# Designing a minibinder against carboxymuconolactone decarboxylase

The target is carboxymuconolactone decarboxylase, possibly a single domain of it, and the binder is a 68-residue miniprotein.

Target sequence: MEKDRYERGRSLLMDINANNAEKLVESLKDVAPDMHRYVFEFAYGDIYSRPGLDVKTRELATVAALTAMGHLPQLKSHIDAALNTGWTKEEIVEVIMQMAVYAGFPAALNALSAADEVFKRRQ

Starting binder: SLAEFAEDNPDAVPMDFLKYIDELAGGDPEKSERWREAFRAAMIRHEDDFTPETRRLAVRLVEEAIAQ

This is the structural model for those sequences.
Amino acid sequence: MEKDRYERGRSLLMDINANNAEKLVESLKDVAPDMHRYVFEFAYGDIYSRPGLDVKTRELATVAALTAMGHLPQLKSHIDAALNTGWTKEEIVEVIMQMAVYAGFPAALNALSAADEVFKRRQ
Amino acid sequence: SLAEFAEDNPDAVPMDFLKYIDELAGGDPEKSERWREAFRAAMIRHEDDFTPETRRLAVRLVEEAIAQ
Repeated sequence: MEKDRYERGRSLLMDINANNAEKLVESLKDVAPDMHRYVFEFAYGDIYSRPGLDVKTRELATVAALTAMGHLPQLKSHIDAALNTGWTKEEIVEVIMQMAVYAGFPAALNALSAADEVFKRRQ
Repeated sequence: SLAEFAEDNPDAVPMDFLKYIDELAGGDPEKSERWREAFRAAMIRHEDDFTPETRRLAVRLVEEAIAQ
């Protein structure tokens, strides 16, 4: 049903990145109170929920894209999701290093530093 | 039980727990949702960091929800 794309997206994000979902709503409630709705509906309800690729695999692709673009706050959240869906630290590092080939050393080095922060919090 | 699953599967990640919670709920969507929300509460409290402490809290909260 049409009403379910919000709840489908929210539920999916809560399963892989629950704190990030909560912070997205809270952090934007004053400046852009509807912005989280588009993230839940389109990114997670419409795109991530498509059956053609599983969520675990989508998270690794997302880590690669965020590394290349240099969106480090979102990269850290999605490294959490990649780990929580089953990727190892070693596999995540391999993907980030691979991005030096396409996005250059500054992007890959910044992303490695961001990943290290996530890994150390989990010790 | 979820505690037994956690003990038997030391490398299990949150996605594995959520799938097992669905199995424990036996296809009941209301139970599955309620028990998953208990798991999610631990993840929110620990900012999505699935440490041994987060794992212990998550198991405790879900088992409390099952007992209700």

The site is mostly helical and draws on three main stretches of the target: Ser11 to Glu22, Asp80 to Gly86, and the pair Arg121 and Arg122. Every structure and binding effect described here is predicted by computation, not measured.

Each candidate makes one or more swaps in the baseline, the best design so far, and is compared with it. Residues belong to the binder unless identified as the target's.

## Leu18 to Tyr, Arg40 to Glu, Phe50 to Ala

What happens with tyrosine in place of Leu18, glutamate in place of Arg40 and alanine in place of Phe50?

The combination is computed to be strongly unfavorable, with no reliable binding arrangement. In the baseline, Leu18 rests against target Asp15, and Arg40 forms a salt bridge with it. Glutamate could turn that attraction into repulsion, but its effect cannot be separated from the other swaps.

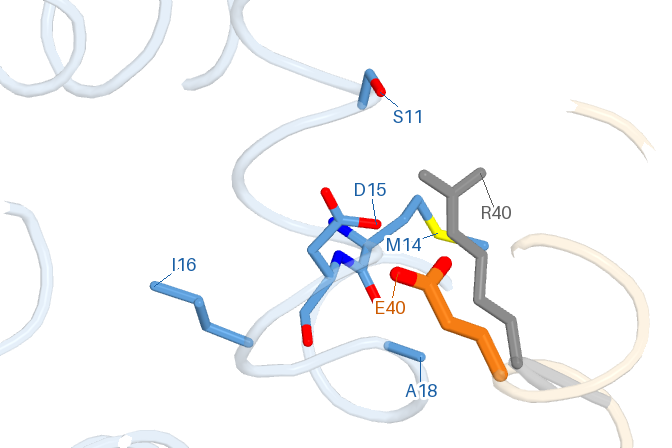
Glutamate in place of Arg40, overlaid on the earlier pose, with the old side chain gray, the new one orange, and target residues including Met14 and Asp15 blue. Only one of the repeated predictions is pictured each time, with dashes for its possible hydrogen bonds; some don't hold up in repeat predictions, and the text doesn't count them.

## Arg40 to Ser, Glu47 to Asp, Asp48 to Leu

How does the binder fare with serine in place of Arg40, aspartate in place of Glu47 and leucine in place of Asp48?

This candidate is computed to be highly unfavorable and cannot be placed with confidence. Asp48 normally hydrogen-bonds to the target backbone at Ala18, Asn19 and Asn20, which a leucine side chain cannot do. Shortening residues 40 and 47 may add to the cost.

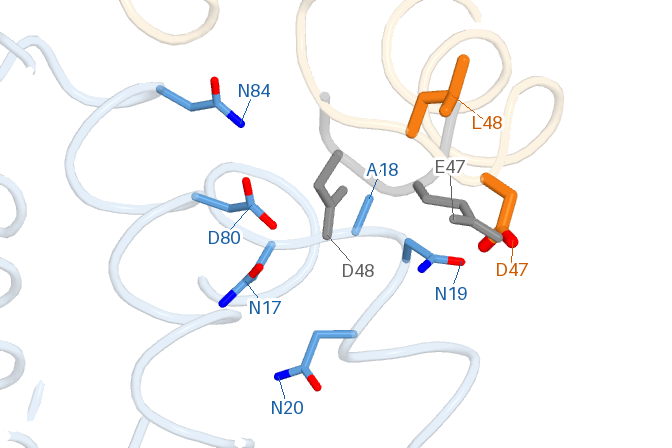
Leucine in place of Asp48 and aspartate in place of Glu47, overlaid on the earlier pose near target Asn17 to Asn20.

## Leu18 to Met, Ile44 to Ala, Phe50 to Leu

What follows from methionine in place of Leu18, alanine in place of Ile44 and leucine in place of Phe50?

Together they are computed to be very unfavorable, leaving the binder's position uncertain. Ile44, in helix 3, lies against target Ala18 and Glu22. Alanine may be too small to fill that space, though any of the swaps could be responsible.

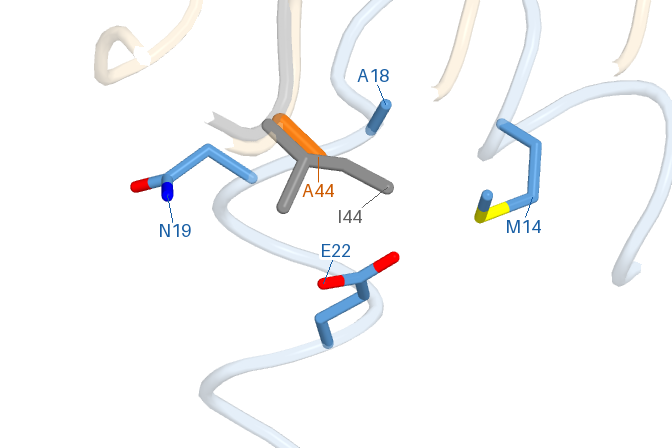
Alanine in place of Ile44, near target Ala18 and Glu22.

## Asp48 to Asn

What does asparagine in place of Asp48 do?

It is computed to be unfavorable. The new loop residue hydrogen-bonds to target Asn17 and Asn84 but gives up the bonds to the target backbone at Ala18 through Asn20. Elsewhere, Arg40 loses its bond to the backbone of target Ser11, and Asp49 its salt bridge with target Arg122. A carboxylate probably suits a run of backbone NH groups better than a neutral amide does.

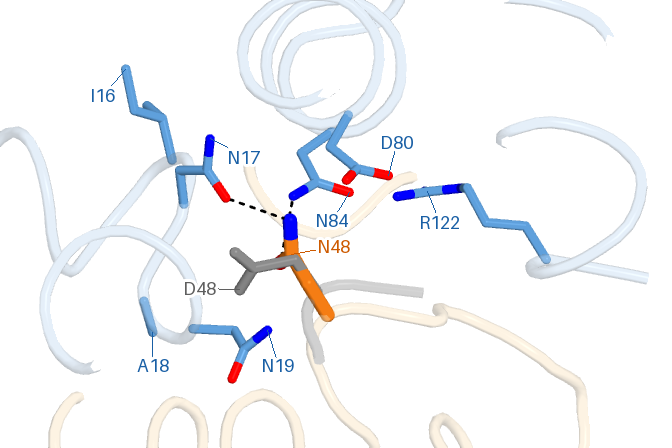
Asparagine in place of Asp48, among target Asn17, Ala18, Asn19 and Asn84.

## Glu37 to Met, Arg40 to Glu, Ile44 to Leu

What is the effect of methionine in place of Glu37, glutamate in place of Arg40 and leucine in place of Ile44?

These helix 3 swaps are computed to be strongly unfavorable, and no dependable complex emerges. Glu37 only grazes target Arg10, whereas Arg40 and Ile44 sit in the interface. An acid beside target Asp15 is again a suspect, though not an isolated one.

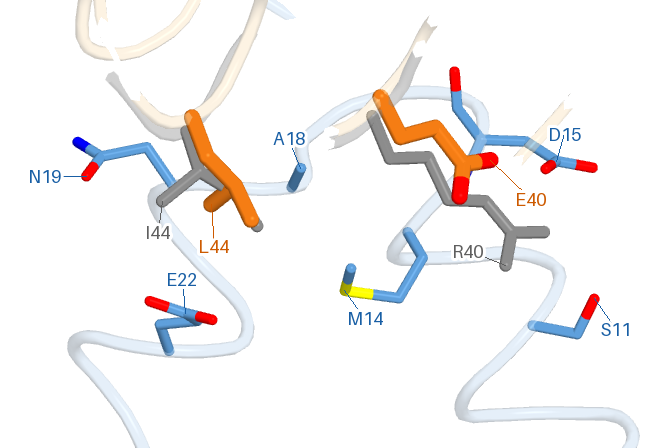
Glutamate in place of Arg40 and leucine in place of Ile44, near target Asp15, Ala18 and Glu22.

## Glu47 to Val

How does valine in place of Glu47 compare?

The swap is computed to be unfavorable. Valine keeps this loop's contact with target Asn19, but Arg40 loses its hydrogen bonds to target Ser11, and Asp48 its bond to the backbone of target Asn20. The cost seems indirect, perhaps through a shift in the loop.

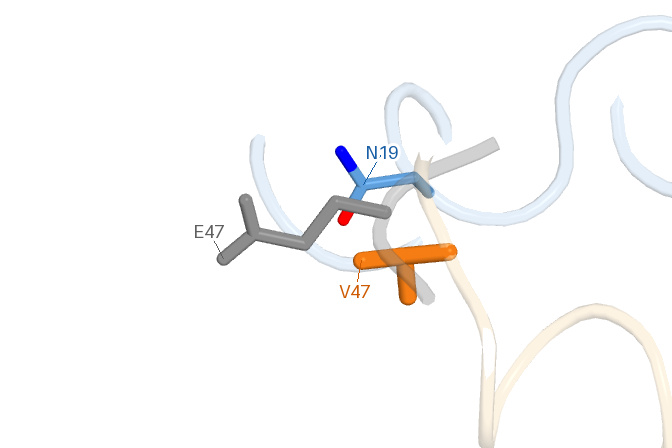
Valine in place of Glu47, beside target Asn19.

## Asp8 to Leu, Met15 to Leu, Arg40 to Tyr

What comes of leucine in place of Asp8, leucine in place of Met15 and tyrosine in place of Arg40?

This set is computed to be favorable, and all three swaps enter the baseline. Residue 8 has no lasting target contact in either form. Leu15 keeps the backbone hydrogen bond to target Asn84 and the packing against target Thr85. Tyr40 still lies on target Met14 and trades the salt bridge with target Asp15 for a hydrogen bond. It gives up the bonds to target Ser11 but removes a positive charge near target Arg10. This candidate alone cannot show which swap helps.

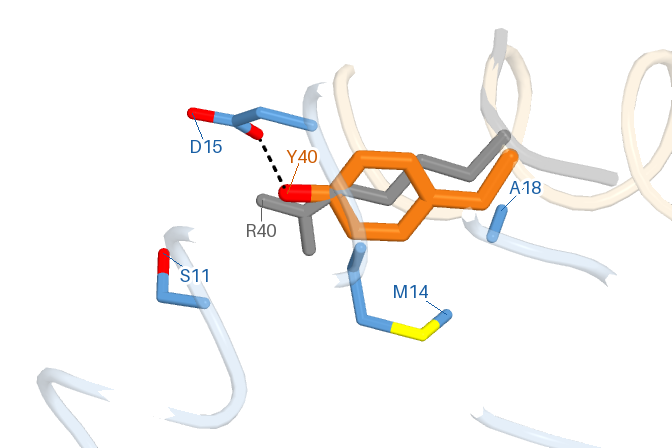
Tyrosine in place of Arg40, near target Met14 and Asp15.

## Asp49 to Lys

What if the binder carries lysine in place of Asp49?

Reversing the charge is computed to be highly unfavorable, with no trustworthy placement of the binder. Asp49 forms salt bridges from its loop to target Arg121 and Arg122, which would probably repel lysine.

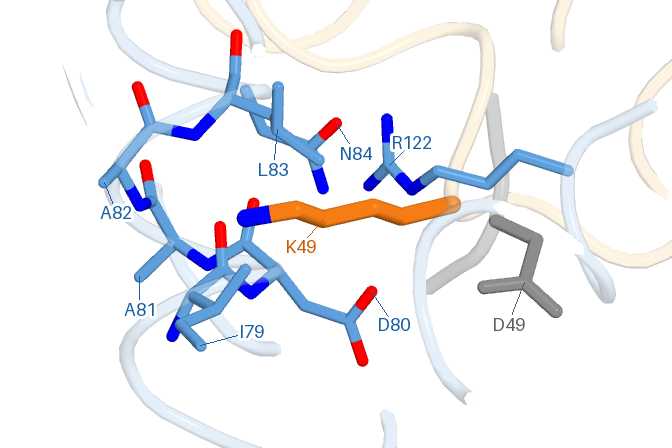
Lysine in place of Asp49, overlaid on the earlier pose near target Asp80 and Arg122.

## Met43 to Asn

Does asparagine in place of Met43 help or hurt?

The change is computed to be very unfavorable, and the complex becomes uncertain. Met43 only brushes target Ala18, Asn19 and Asn84, so its contacts do not explain so large an effect. Asparagine, a poor helix former, may unsettle helix 3.

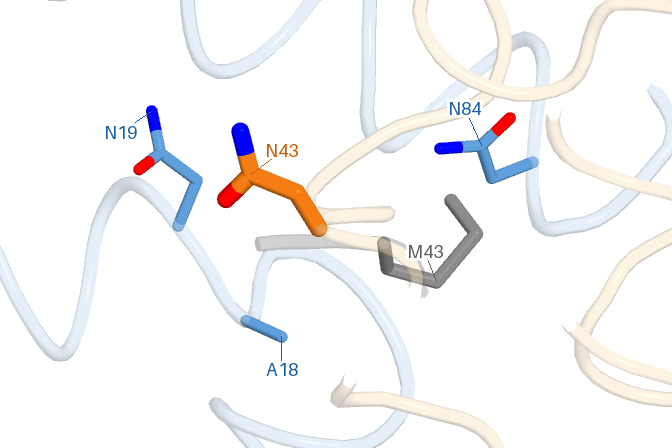
Asparagine in place of Met43, overlaid on the earlier pose near target Ala18, Asn19 and Asn84.

## Pro14 to Asp, Asp48 to Val, Asp49 to Ala

What results from aspartate in place of Pro14, valine in place of Asp48 and alanine in place of Asp49?

The trio is computed to be strongly unfavorable and yields no convincing pose. In the baseline, Pro14 sits against target Asn84, while the aspartates engage the target's backbone and arginines. Losing Asp48 probably contributes, since even asparagine is costly there.

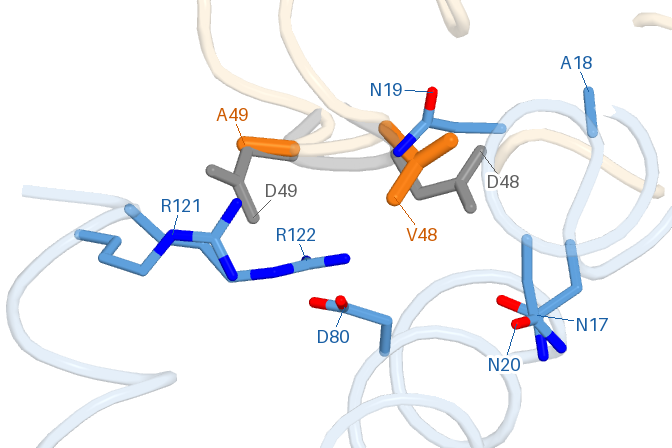
Valine in place of Asp48 and alanine in place of Asp49, overlaid on the earlier pose near target Asn19, Arg121 and Arg122.

## Arg36 to Phe

How does phenylalanine in place of Arg36 fare?

It is computed to be markedly unfavorable, with no reliable docking. Arg36 reaches from helix 3 to form a salt bridge with target Asp15. An aromatic ring cannot supply that charge pairing, which likely accounts for the loss.

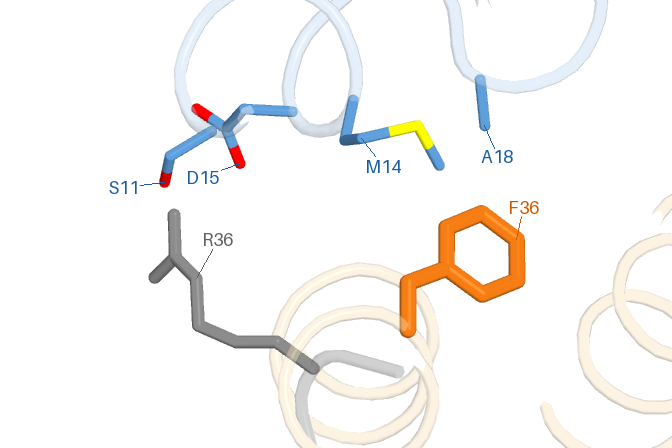
Phenylalanine in place of Arg36, near target Ser11 and Asp15.

## Tyr40 to Arg

What happens with arginine in place of Tyr40?

Restoring the original residue is computed to be unfavorable. Arginine regains its hydrogen bonds to target Ser11 and its salt bridge with target Asp15, but brings positive charge back near target Arg10. That repulsion may outweigh the recovered bonds. The comparison shows that tyrosine contributes on its own.

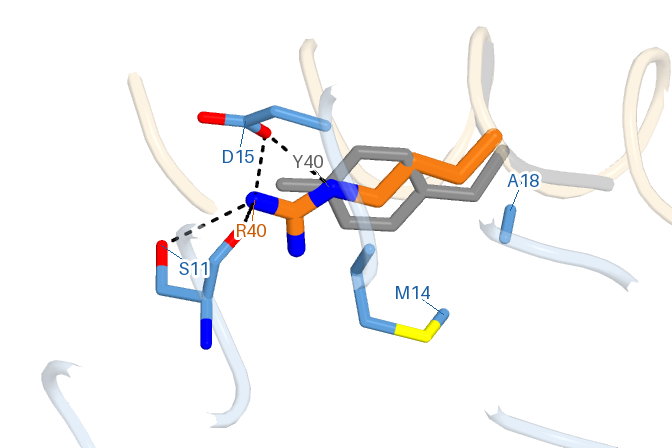
Arginine in place of Tyr40, near target Ser11, Met14 and Asp15.

## Leu15 to Met

And what about methionine in place of Leu15?

This reversal is computed to be unfavorable, so leucine also contributes. Either residue, in helix 2, makes a backbone hydrogen bond to target Asn84 and touches target Thr85. With methionine, however, Val13 loses its own contact with that threonine, suggesting that leucine seats the segment better.

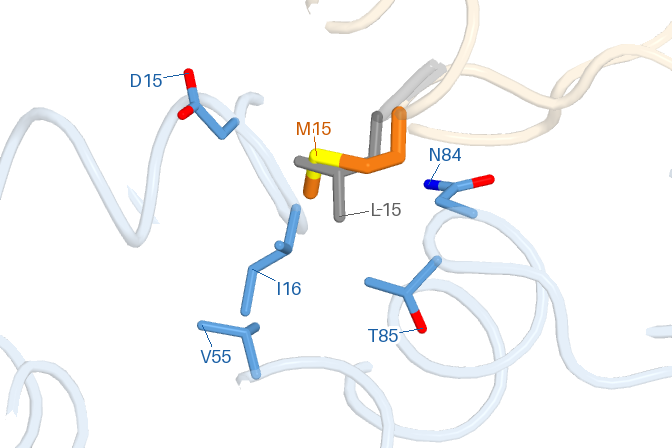
Methionine in place of Leu15, near target Val55, Asn84 and Thr85.

## Asp49 to Thr

What does threonine in place of Asp49 bring?

The swap is computed to be favorable and joins the baseline. Threonine gives up the salt bridges with target Arg121 and Arg122 but stays against the latter. It also removes a negative charge near target Asp80. That relief, together with the fit of a small branched side chain, may outweigh the lost bridges.

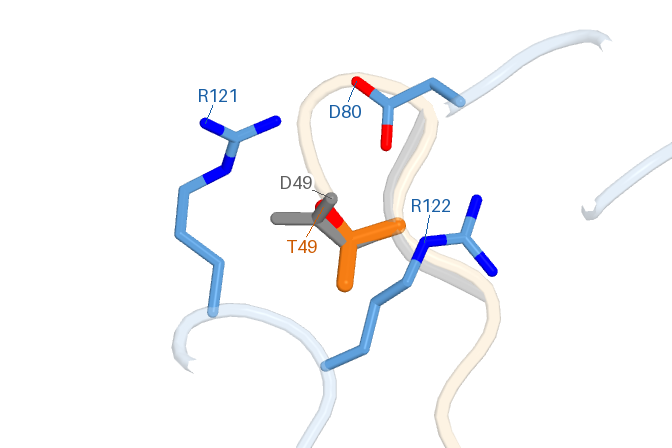
Threonine in place of Asp49, near target Asp80, Arg121 and Arg122.

## Tyr40 to His

How does histidine in place of Tyr40 compare?

Histidine is computed to be favorable and is carried forward. Like tyrosine, it lies against target Met14 and hydrogen-bonds to target Asp15. Packing against that aspartate is lost, as is a salt bridge from Glu37 to target Arg10, so the contacts do not explain the gain. The smaller ring may simply fit more easily.

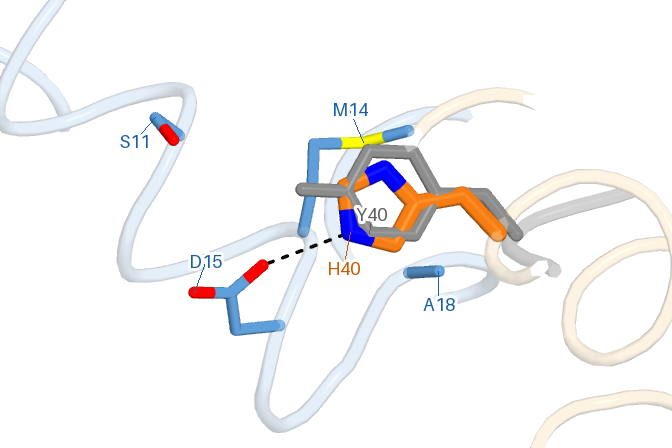
Histidine in place of Tyr40, near target Met14 and Asp15.

## Val13 to Ala, Arg36 to Leu, Phe50 to Gln

What is the outcome with alanine in place of Val13, leucine in place of Arg36 and glutamine in place of Phe50?

The candidate is computed to be strongly unfavorable, without a well-defined complex. Val13 normally nestles against target Asn84, Thr85 and Gly86, and Arg36 bonds to target Ser11 and Asp15. Reduced packing and lost polar bonds could both matter, as could the change at position 50.

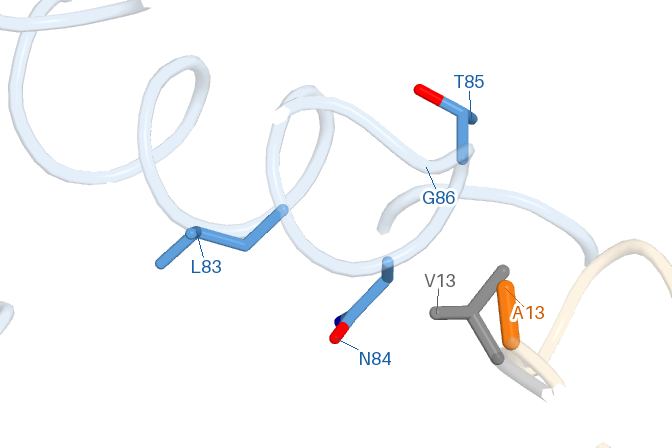
Alanine in place of Val13, overlaid on the earlier pose near target Asn84, Thr85 and Gly86.

## Phe50 to Leu

What does leucine in place of Phe50 do by itself?

Alone, it is computed to be highly unfavorable. Phe50 makes only glancing contact with target Asn84 and Arg122, and leucine makes none that persists. Glu47 gains a backbone hydrogen bond to target Arg121, but Asp48 loses its bond to target Asn20 and its contact with target Asp80. The ring may therefore hold the binding loop in shape.

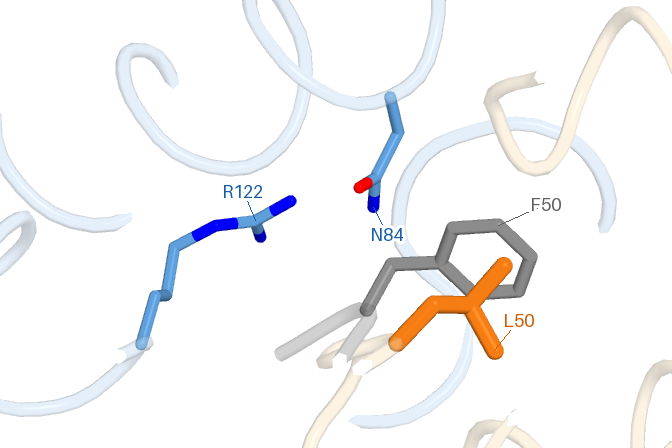
Leucine in place of Phe50, near target Asn84 and Arg122.

## Thr49 to Asn

How does the design respond to asparagine in place of Thr49?

The result is computed to be very unfavorable. Asparagine keeps the contacts that threonine now makes with target Arg121 and Arg122 and adds a hydrogen bond to the former, so the contacts leave the drop unexplained. Being neutral is evidently not enough here, and threonine's branched shape may matter.

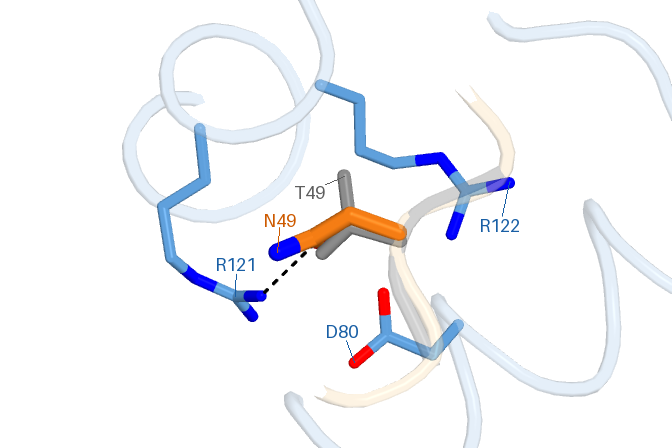
Asparagine in place of Thr49, near target Asp80, Arg121 and Arg122.

## Asp48 to Gly

What follows from glycine in place of Asp48?

Removing the side chain is computed to be strongly unfavorable. The residue's hydrogen bonds disappear, leaving faint contact with target Asn19, Asn84 and Arg122. Glu47 exchanges its packing against target Asn19 for a backbone hydrogen bond, which apparently cannot replace the carboxylate. Glycine may also loosen the loop.

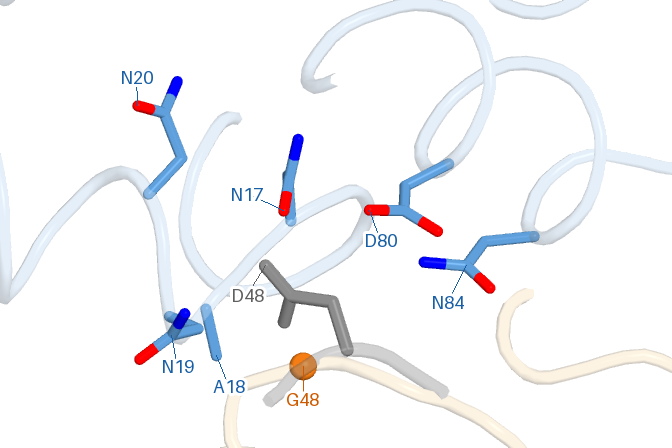
Glycine in place of Asp48, near target Asn17 to Asn20.

## The resulting design

The best design has leucine in place of Asp8, leucine in place of Met15, histidine in place of Arg40 and threonine in place of Asp49. It is computed to be far more favorable than the start, and its interface is predicted with confidence. Leu8 is never tested alone, so its contribution is unknown.

Final binder: SLAEFAELNPDAVPLDFLKYIDELAGGDPEKSERWREAFHAAMIRHEDTFTPETRRLAVRLVEEAIAQ

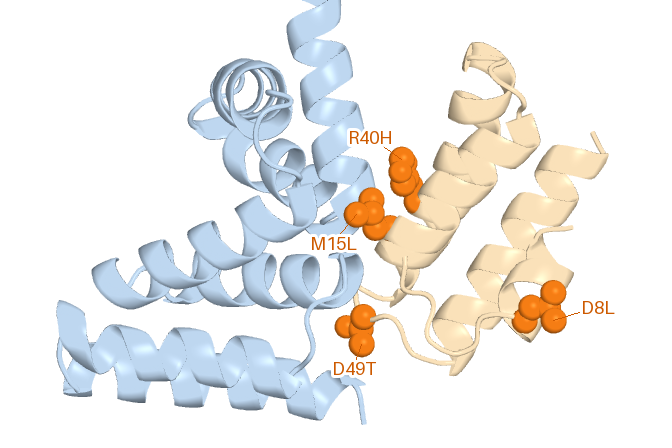
The final complex, with the target pale blue, the binder pale orange and the side chains that differ from the start as orange spheres.

## What this target wants from a binder

The predictions favor a loop anchored by aspartate at binder position 48, hydrogen-bonded to the target backbone from Ala18 to Asn20. Around it they prefer glutamate to valine at 47, threonine at 49 against the target's arginines, and phenylalanine at 50, probably as a support.

Along helix 3, they favor arginine at 36 to pair with target Asp15, and a hydrogen-bonding ring at 40 against target Met14, with histidine ahead of tyrosine and tyrosine ahead of arginine. Near target Asn84 and Thr85, they prefer leucine to methionine at binder position 15. Val13, Pro14, Leu18 and Ile44 supply nonpolar packing, though they are only varied alongside other swaps.

The predictions argue against removing the charge at 36 or 48, placing lysine or asparagine at 49 and, less certainly, putting an acid at 40. They also warn against treating Met43 and Phe50 as spare positions: both have little contact with the target, yet a single swap at either carries a large predicted cost.